# Shaping a minibinder against copper resistance protein C

The binder covers a patch of copper resistance protein C from Enterobacterales where β-strands meet their connecting loops. The strands display histidines, lysines and a valine, while the loops offer a phenylalanine among several acidic residues.

The target sequence is: MNSNMSKRFIATALLMAGLAINQQAQAHAHLESASPANQSMVETSPKQLILSFSEGVEPAFSGVELKDGGSKTIATGEATVDPADKKKMIIPLSTPLAQGKYEVDWHAVAEDGHKTKGSYEFNVK

The starting design, a helical minibinder of 64 residues, is: SAAVDAMDEASLLRMYRLILRNDDEWYGPPEDDEAERFWRRALRRFLRRVRRLLRRRRGGPAAQ

Predicted complex (target, then binder):
Amino acid sequence: MNSNMSKRFIATALLMAGLAINQQAQAHAHLESASPANQSMVETSPKQLILSFSEGVEPAFSGVELKDGGSKTIATGEATVDPADKKKMIIPLSTPLAQGKYEVDWHAVAEDGHKTKGSYEFNVK
Amino acid sequence: SAAVDAMDEASLLRMYRLILRNDDEWYGPPEDDEAERFWRRALRRFLRRVRRLLRRRRGGPAAQ
Repeated sequence: MNSNMSKRFIATALLMAGLAINQQAQAHAHLESASPANQSMVETSPKQLILSFSEGVEPAFSGVELKDGGSKTIATGEATVDPADKKKMIIPLSTPLAQGKYEVDWHAVAEDGHKTKGSYEFNVK
Repeated sequence: SAAVDAMDEASLLRMYRLILRNDDEWYGPPEDDEAERFWRRALRRFLRRVRRLLRRRRGGPAAQ
């Protein structure tokens, strides 16, 4: 194979790979995991909710609405971020949760200003 | 909210510029408007702080 042809293919492949990497620069905070986890059953009432996002979030504009099985909103503490990891949003729970199903309606504002929302659920045994 | 009150001036100005440039709707499944209601409350409190900050800079020793 001609060495000039191989160098052009390699350069083209590196350019395409660079373009693919740059496409991931759009920063929407997606929920990657939670504690309690989505669709999980926990034995006892959690002391806090932890929502781990793909990007750092601004707690001043981020939060959750916690709802029980009757769609009643349950009071929570204010959202903060873990000082060691701005991707972890922490929601304190001051009142024990009764047995039942809970829906977490979350919203997050990434550090670049993009706004994302979603929901997940867990159960307390 | 206490989280808005705790923002430092650099974070306030950075977020203010982003809000002015970013008019994107919420990305995610359709929900009731709780996220939007929270946003409006937080934004109102935030803009009050920004207005106060800008007033201070105009009323300082160099009237600008």

All structures and outcomes described here are computed predictions, and none has been measured. Each variant is made from the best design so far, called the parent, and its mutations are kept only if it becomes the new parent. Mutations always refer to the binder.

## 1. V4I

Binder V4, in helix 1, rests against target A60, and isoleucine lengthens it by one carbon. Predicted engagement of the target by the V4I variant is essentially unchanged, so the starting design remains the parent. I4 still lies against A60, and binder S1 gains a hydrogen bond to target E78. The extra carbon seems to be tolerated without adding much.

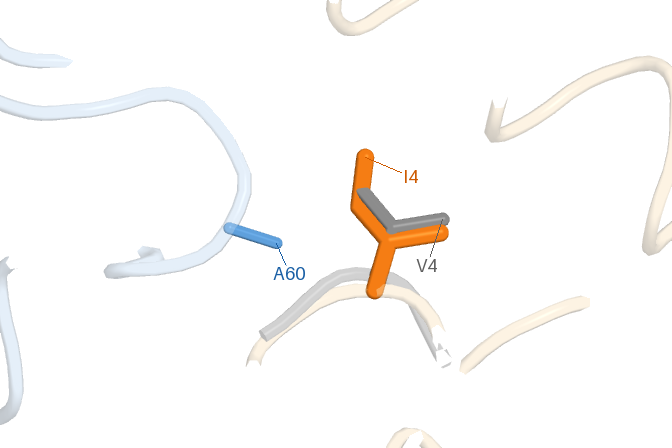
V4I beside target A60, with the old side chain gray, the new one orange and the target blue. Throughout, dashed lines are the polar contacts of just the one model drawn; the text follows the consensus of the predictions, so the two can differ.

## 2. R14V+A42L

R14, in helix 2, forms a salt bridge with target E58 and a hydrogen bond to the backbone of target E111. A42, in helix 4, touches target F61. Following R14V+A42L, the binder is predicted to bind more weakly. No reliable pose emerges. Valine cannot replace arginine's polar bonds, and leucine may crowd F61, so either could be responsible.

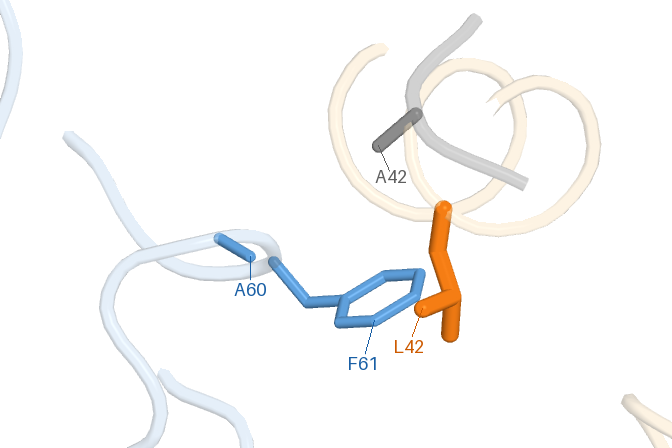
A42L near target A60 and F61, with the variant laid onto the parent's pose.

## 3. L18V

L18, in helix 2, leans on target D112, and valine is shorter and branches closer to the backbone. The predicted consequence for complex formation is a large gain, and L18V becomes the parent. V18 keeps the D112 contact, while binder P29 and D32 gain backbone hydrogen bonds to target K117. A smaller side chain may let the binder settle more favorably, with effects reaching a distant loop.

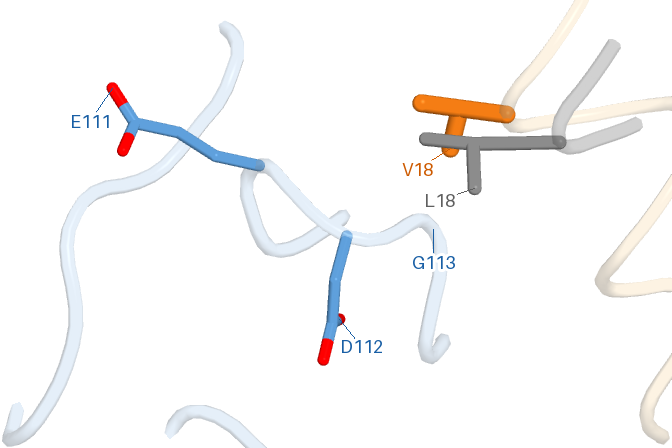
L18V beside target E111, D112 and G113.

## 4. D24P+E34K

The backbone of D24, in helix 3, hydrogen-bonds to target K115. E34, in helix 4, pairs with target K67 but also lies near the target's acidic E65 and D105. Carrying D24P+E34K, the binder is expected to bind far worse than the parent. It cannot be placed with confidence. Proline may distort the backbone, and lysine may exchange one repulsion for another at K67.

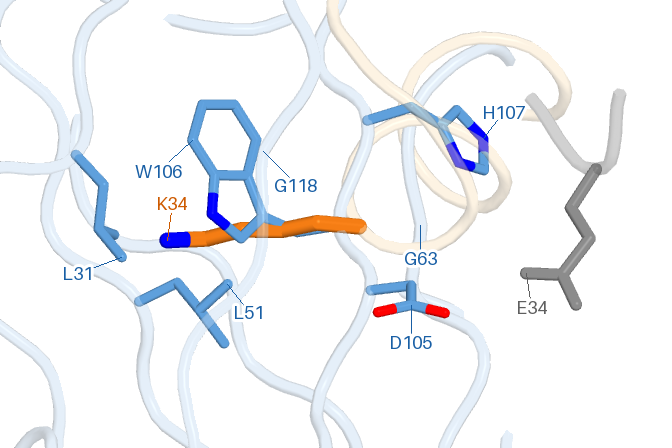
E34K laid onto the parent's pose, among target residues including D105, W106 and H107.

## 5. A3L+V18N

A3, in helix 1, touches target A60, and V18 touches target D112. Modelled engagement by the A3L+V18N variant wanes sharply. Its pose is uncertain. Asparagine is polar and a poor helix former, while leucine may be too large beside A60, but the pair does not separate these effects.

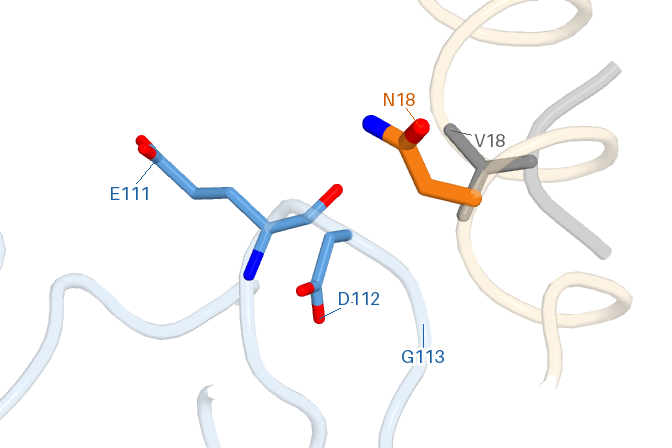
V18N laid onto the parent's pose, near target E111, D112 and G113.

## 6. V18I+A42G

This variant enlarges V18, next to target D112, and removes the methyl group with which A42 meets target F61. Following V18I+A42G, predicted binding is much weaker. I18 still touches D112 and binder W26 gains contact with target V109, but G42 only grazes F61. Lost packing and glycine's flexibility within a helix are plausible causes, although the larger residue at 18 may contribute.

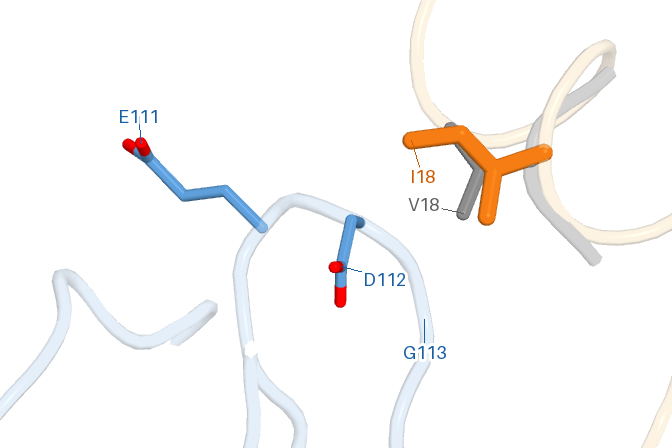
V18I beside target E111, D112 and G113.

## 7. V18Y+P30E

V18 sits against target D112, while the loop residue P30 only brushes target K117. The computed effect of V18Y+P30E on complex formation is a large loss. Y18 reaches target G113 as well as D112, and binder M7 and W26 gain contacts. However, the backbone bonds from P29 and D32 to K117 disappear, as does the salt bridge from E34 to target K67. Tyrosine may displace the binder, or losing proline may loosen the loop.

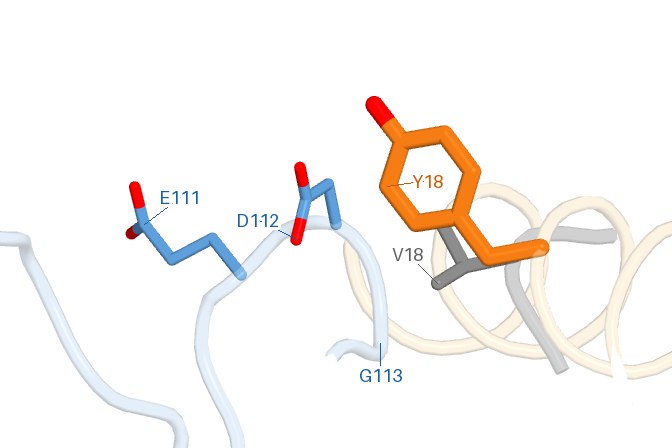
V18Y beside target E111, D112 and G113.

## 8. V4A+A35L

In this parent V4 scarcely reaches target A60, whereas A35, in helix 4, nestles against target H107 and K117. Carrying V4A+A35L, the binder is predicted to bind far worse than the parent. No dependable pose is found. Leucine may not fit where alanine approaches the strands so closely, though a cost from V4A cannot be excluded.

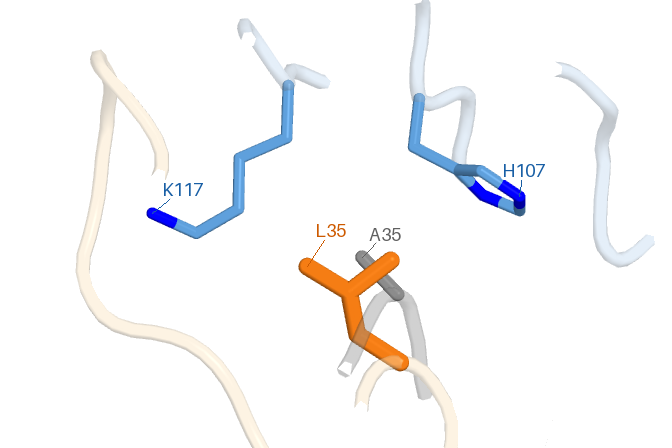
A35L beside target H107 and K117.

## 9. M15K

M15, in helix 2, lies against target E58 and F61. Lysine offers similar length with a positive charge. Predicted engagement by the M15K variant falls steeply. The complex has no well-defined arrangement. Although lysine could in principle pair with E58, this position probably needs a nonpolar side chain to cover F61.

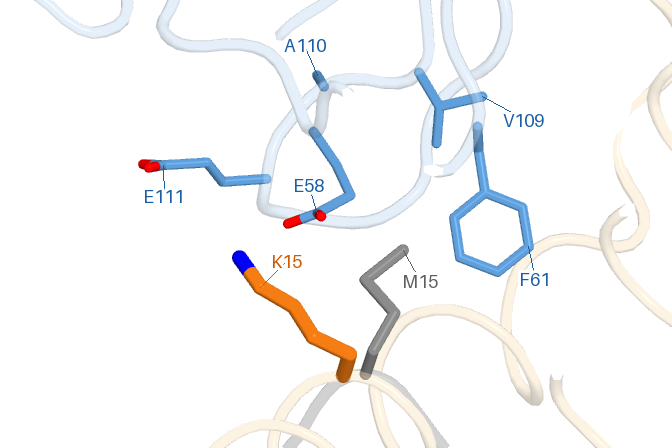
M15K laid onto the parent's pose, near target residues including E58, F61 and V109.

## 10. D23E+A62P

Neither D23, in helix 3, nor A62, in the binder's tail, makes a lasting contact with the target. Following D23E+A62P, the binder is predicted to bind much more strongly, and this variant becomes the parent.

The new residues also lack steady contacts, but the pose shifts. Binder E25 now lies against target H114, hydrogen-bonds to it, and takes over from D24 in making a backbone bond to target K115. Binder M15 and W26 lose contact with target E58 and H107, respectively. The benefit appears indirect, perhaps through a reseating of helix 3, and cannot be assigned to either mutation.

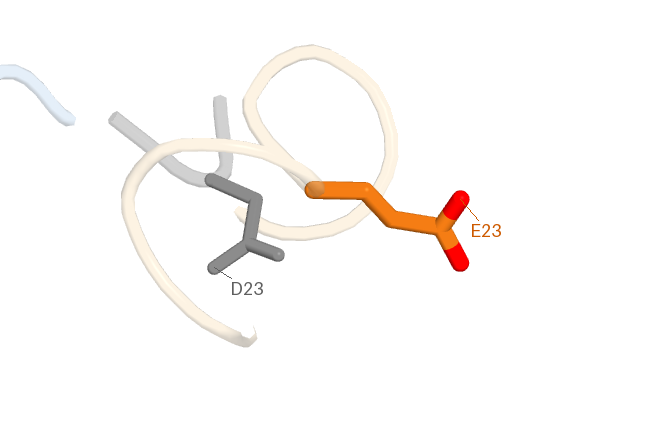
D23E, with no target residue close enough to be drawn.

## 11. V4A+F46Y

V4 grazes target A60, and F46, in helix 4, rests on target F61. For V4A+F46Y, the modelled result is a large loss in complex formation. Y46 keeps its contact and binder A3 and M15 gain others, but binder M7 leaves A60. The added hydroxyl may be costly to bury, or alanine may give helix 1 less support.

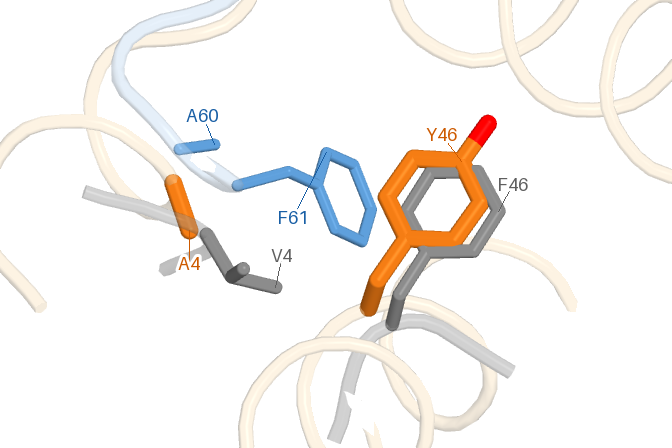
V4A+F46Y beside target A60 and F61.

## 12. E25D+W39F

E25 bonds to target H114 and K115. W39, in helix 4, contacts target F61, H107, V109, K115 and T116 and hydrogen-bonds to the F61 backbone. Carrying E25D+W39F, the binder is expected to bind far worse than the parent. D25 retains only a backbone bond to K115, and F39 loses the hydrogen bond and the T116 contact. Both mutations look conservative, yet each probably shortens a side chain whose reach matters.

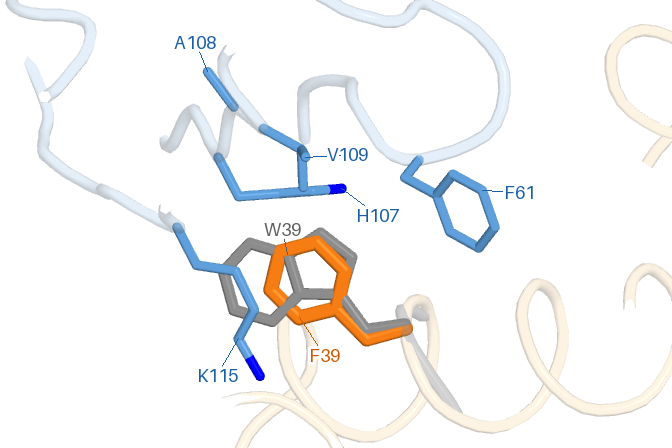
W39F near target F61, H107, V109 and K115, with the parent laid onto the new pose.

## 13. V4I+Y27F

V4 lightly touches target A60, and Y27, in helix 3, has no persistent target contact in this parent. Predicted engagement by the V4I+Y27F variant strengthens, and it becomes the parent. I4 skims target A60 and F61, F27 still has no steady partner, and binder I19 gains contact with F61. V4I alone is neutral in the starting design, which hints at Y27F, but the background differs and the contacts do not settle the question.

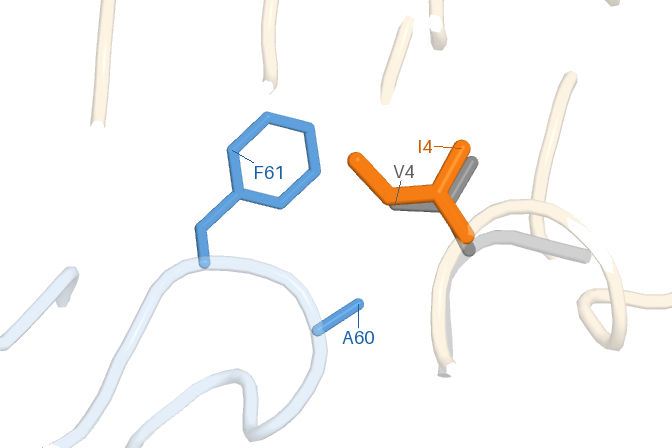
V4I beside target A60 and F61.

## 14. I4V+W39F

Valine returns at position 4, at the margin of target A60 and F61, and phenylalanine replaces W39, which links the F61 backbone to the target's strands. Following I4V+W39F, computed binding is weaker. V4 rests on A60 and binder F38 gains contact with target S62, but F39 lacks the hydrogen bond and the contact with target T116. Those losses are the likelier cause.

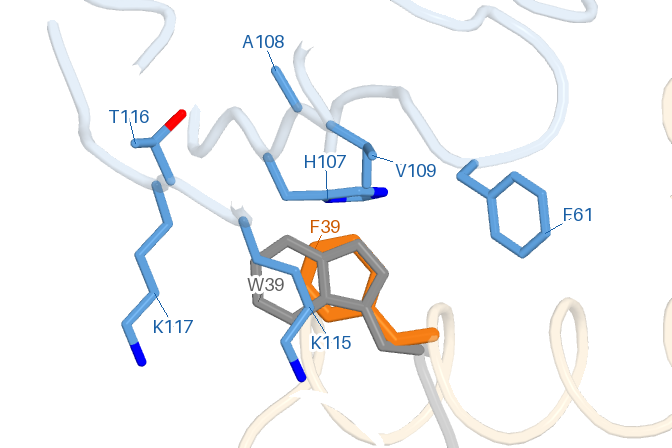
W39F among target residues including F61, H107, V109 and T116.

## 15. V18L+W39F

Here the original leucine replaces V18 against target D112, and W39, bonded to the target's F61 backbone, again becomes phenylalanine. The predicted consequence for complex formation is a loss. L18 still meets D112, while F39 gains target A108 but gives up target T116 and the hydrogen bond. Either mutation may contribute, since V18L reverses an earlier gain.

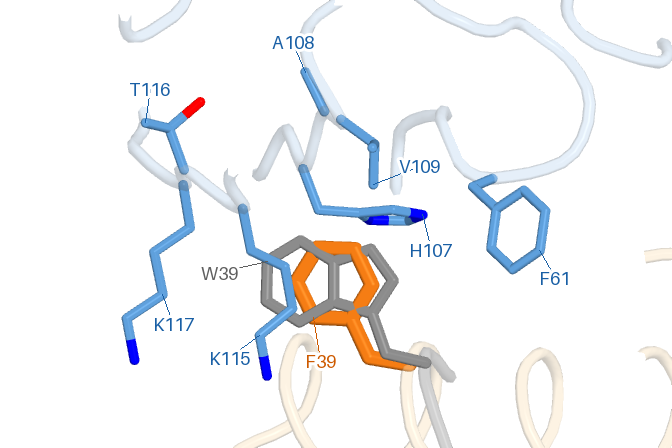
W39F among target residues including H107, A108, V109 and K115.

## 16. N22F

N22, in the loop after helix 2, hydrogen-bonds to the backbone of target D112. Carrying N22F, the binder is predicted to bind far worse than the parent. F22 lies against target H114 instead, and binder V18 gains contact with target G113. The added packing apparently cannot replace a polar bond that may hold the two loops in register.

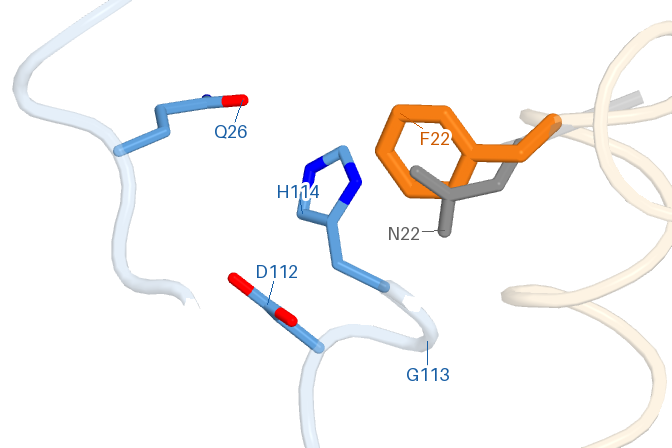
N22F near target Q26, D112, G113 and H114.

## 17. W39F

W39, which bonds to the target's F61 backbone and touches target H107, V109, K115 and T116, now changes alone. Modelled engagement by the W39F variant wanes. F39 trades T116 for target A108 and loses the hydrogen bond, suggesting that tryptophan's larger ring and its NH donor are useful here. This mutation could by itself account for the similar declines in variants 14 and 15.

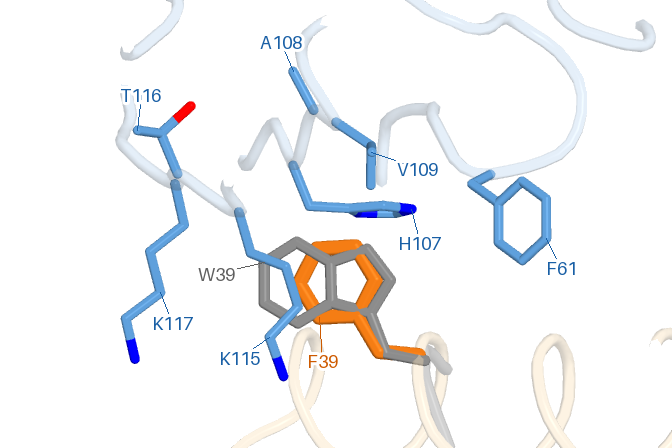
W39F among target residues including F61, A108, K115 and T116.

## 18. F38D+L43V

In helix 4, F38 contacts target F61 and H107, while L43 hardly reaches F61. Following F38D+L43V, the binder is expected to bind more weakly. D38 hydrogen-bonds to H107 but leaves F61, and V43 remains marginal. Binder E34 loses both its salt bridge to target K67 and its unfavorable approach to target D105. Uncovering F61 may outweigh the new bond, although L43V could share the cost.

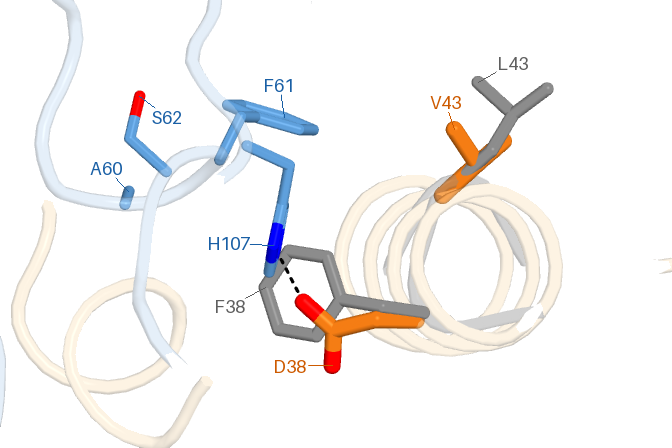
F38D+L43V near target A60, F61, S62 and H107.

## 19. V18P+W39F

V18 touches target D112, and W39 spans the target's strands and F61 backbone. The computed effect of V18P+W39F on complex formation is a large loss. No trustworthy pose results. The decline exceeds that of W39F alone, plausibly because proline disrupts helix 2.

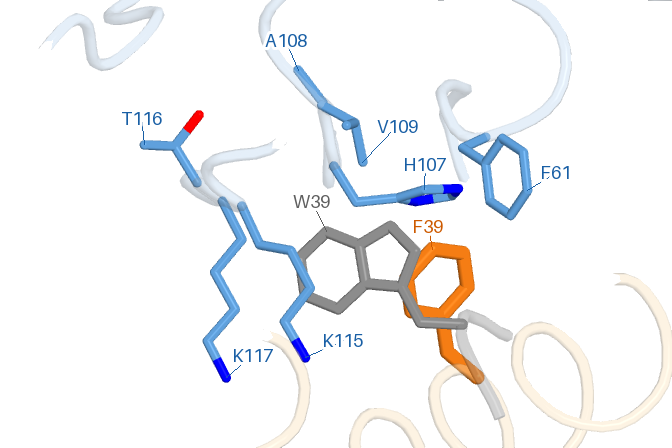
W39F laid onto the parent's pose, near target residues including F61, H107, V109 and K115.

## The final design

The best design is variant 13, which carries V4I+L18V+D23E+Y27F+A62P. It is predicted to bind far better than the starting design, and its interface is modelled with confidence.

Its sequence is: SAAIDAMDEASLLRMYRVILRNEDEWFGPPEDDEAERFWRRALRRFLRRVRRLLRRRRGGPPAQ

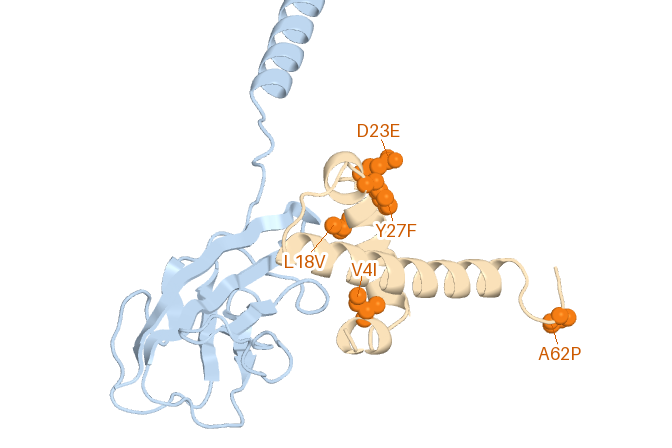
The final complex, with the target pale blue, the binder pale orange and side chains that differ from the start as orange spheres.

## What this target wants from a binder

The predictions favor a nonpolar cover for target F61, supplied by binder M15, I19, F38, A42 and F46. At position 39 they prefer tryptophan to phenylalanine, probably because it both lies across the strands and bonds to the F61 backbone. Beside target D112, they favor a compact valine at 18 and a hydrogen-bonding asparagine at 22.

Polar contacts surround this center. Binder E25 reaches target H114 and K115, R14 pairs with target E58, and the binder's acidic E31, D33, E34 and E36 meet target K67, K115 and K117. Residues without steady contacts also deserve attention, as D23E+A62P shows.

Single mutations argue against lysine at 15 and phenylalanine at 22 or 39. With less certainty, paired mutations argue for keeping alanine at 35 and 42, arginine at 14 and glutamate at 25, and for avoiding polar groups at 38 and 46 and proline at 18 and 24.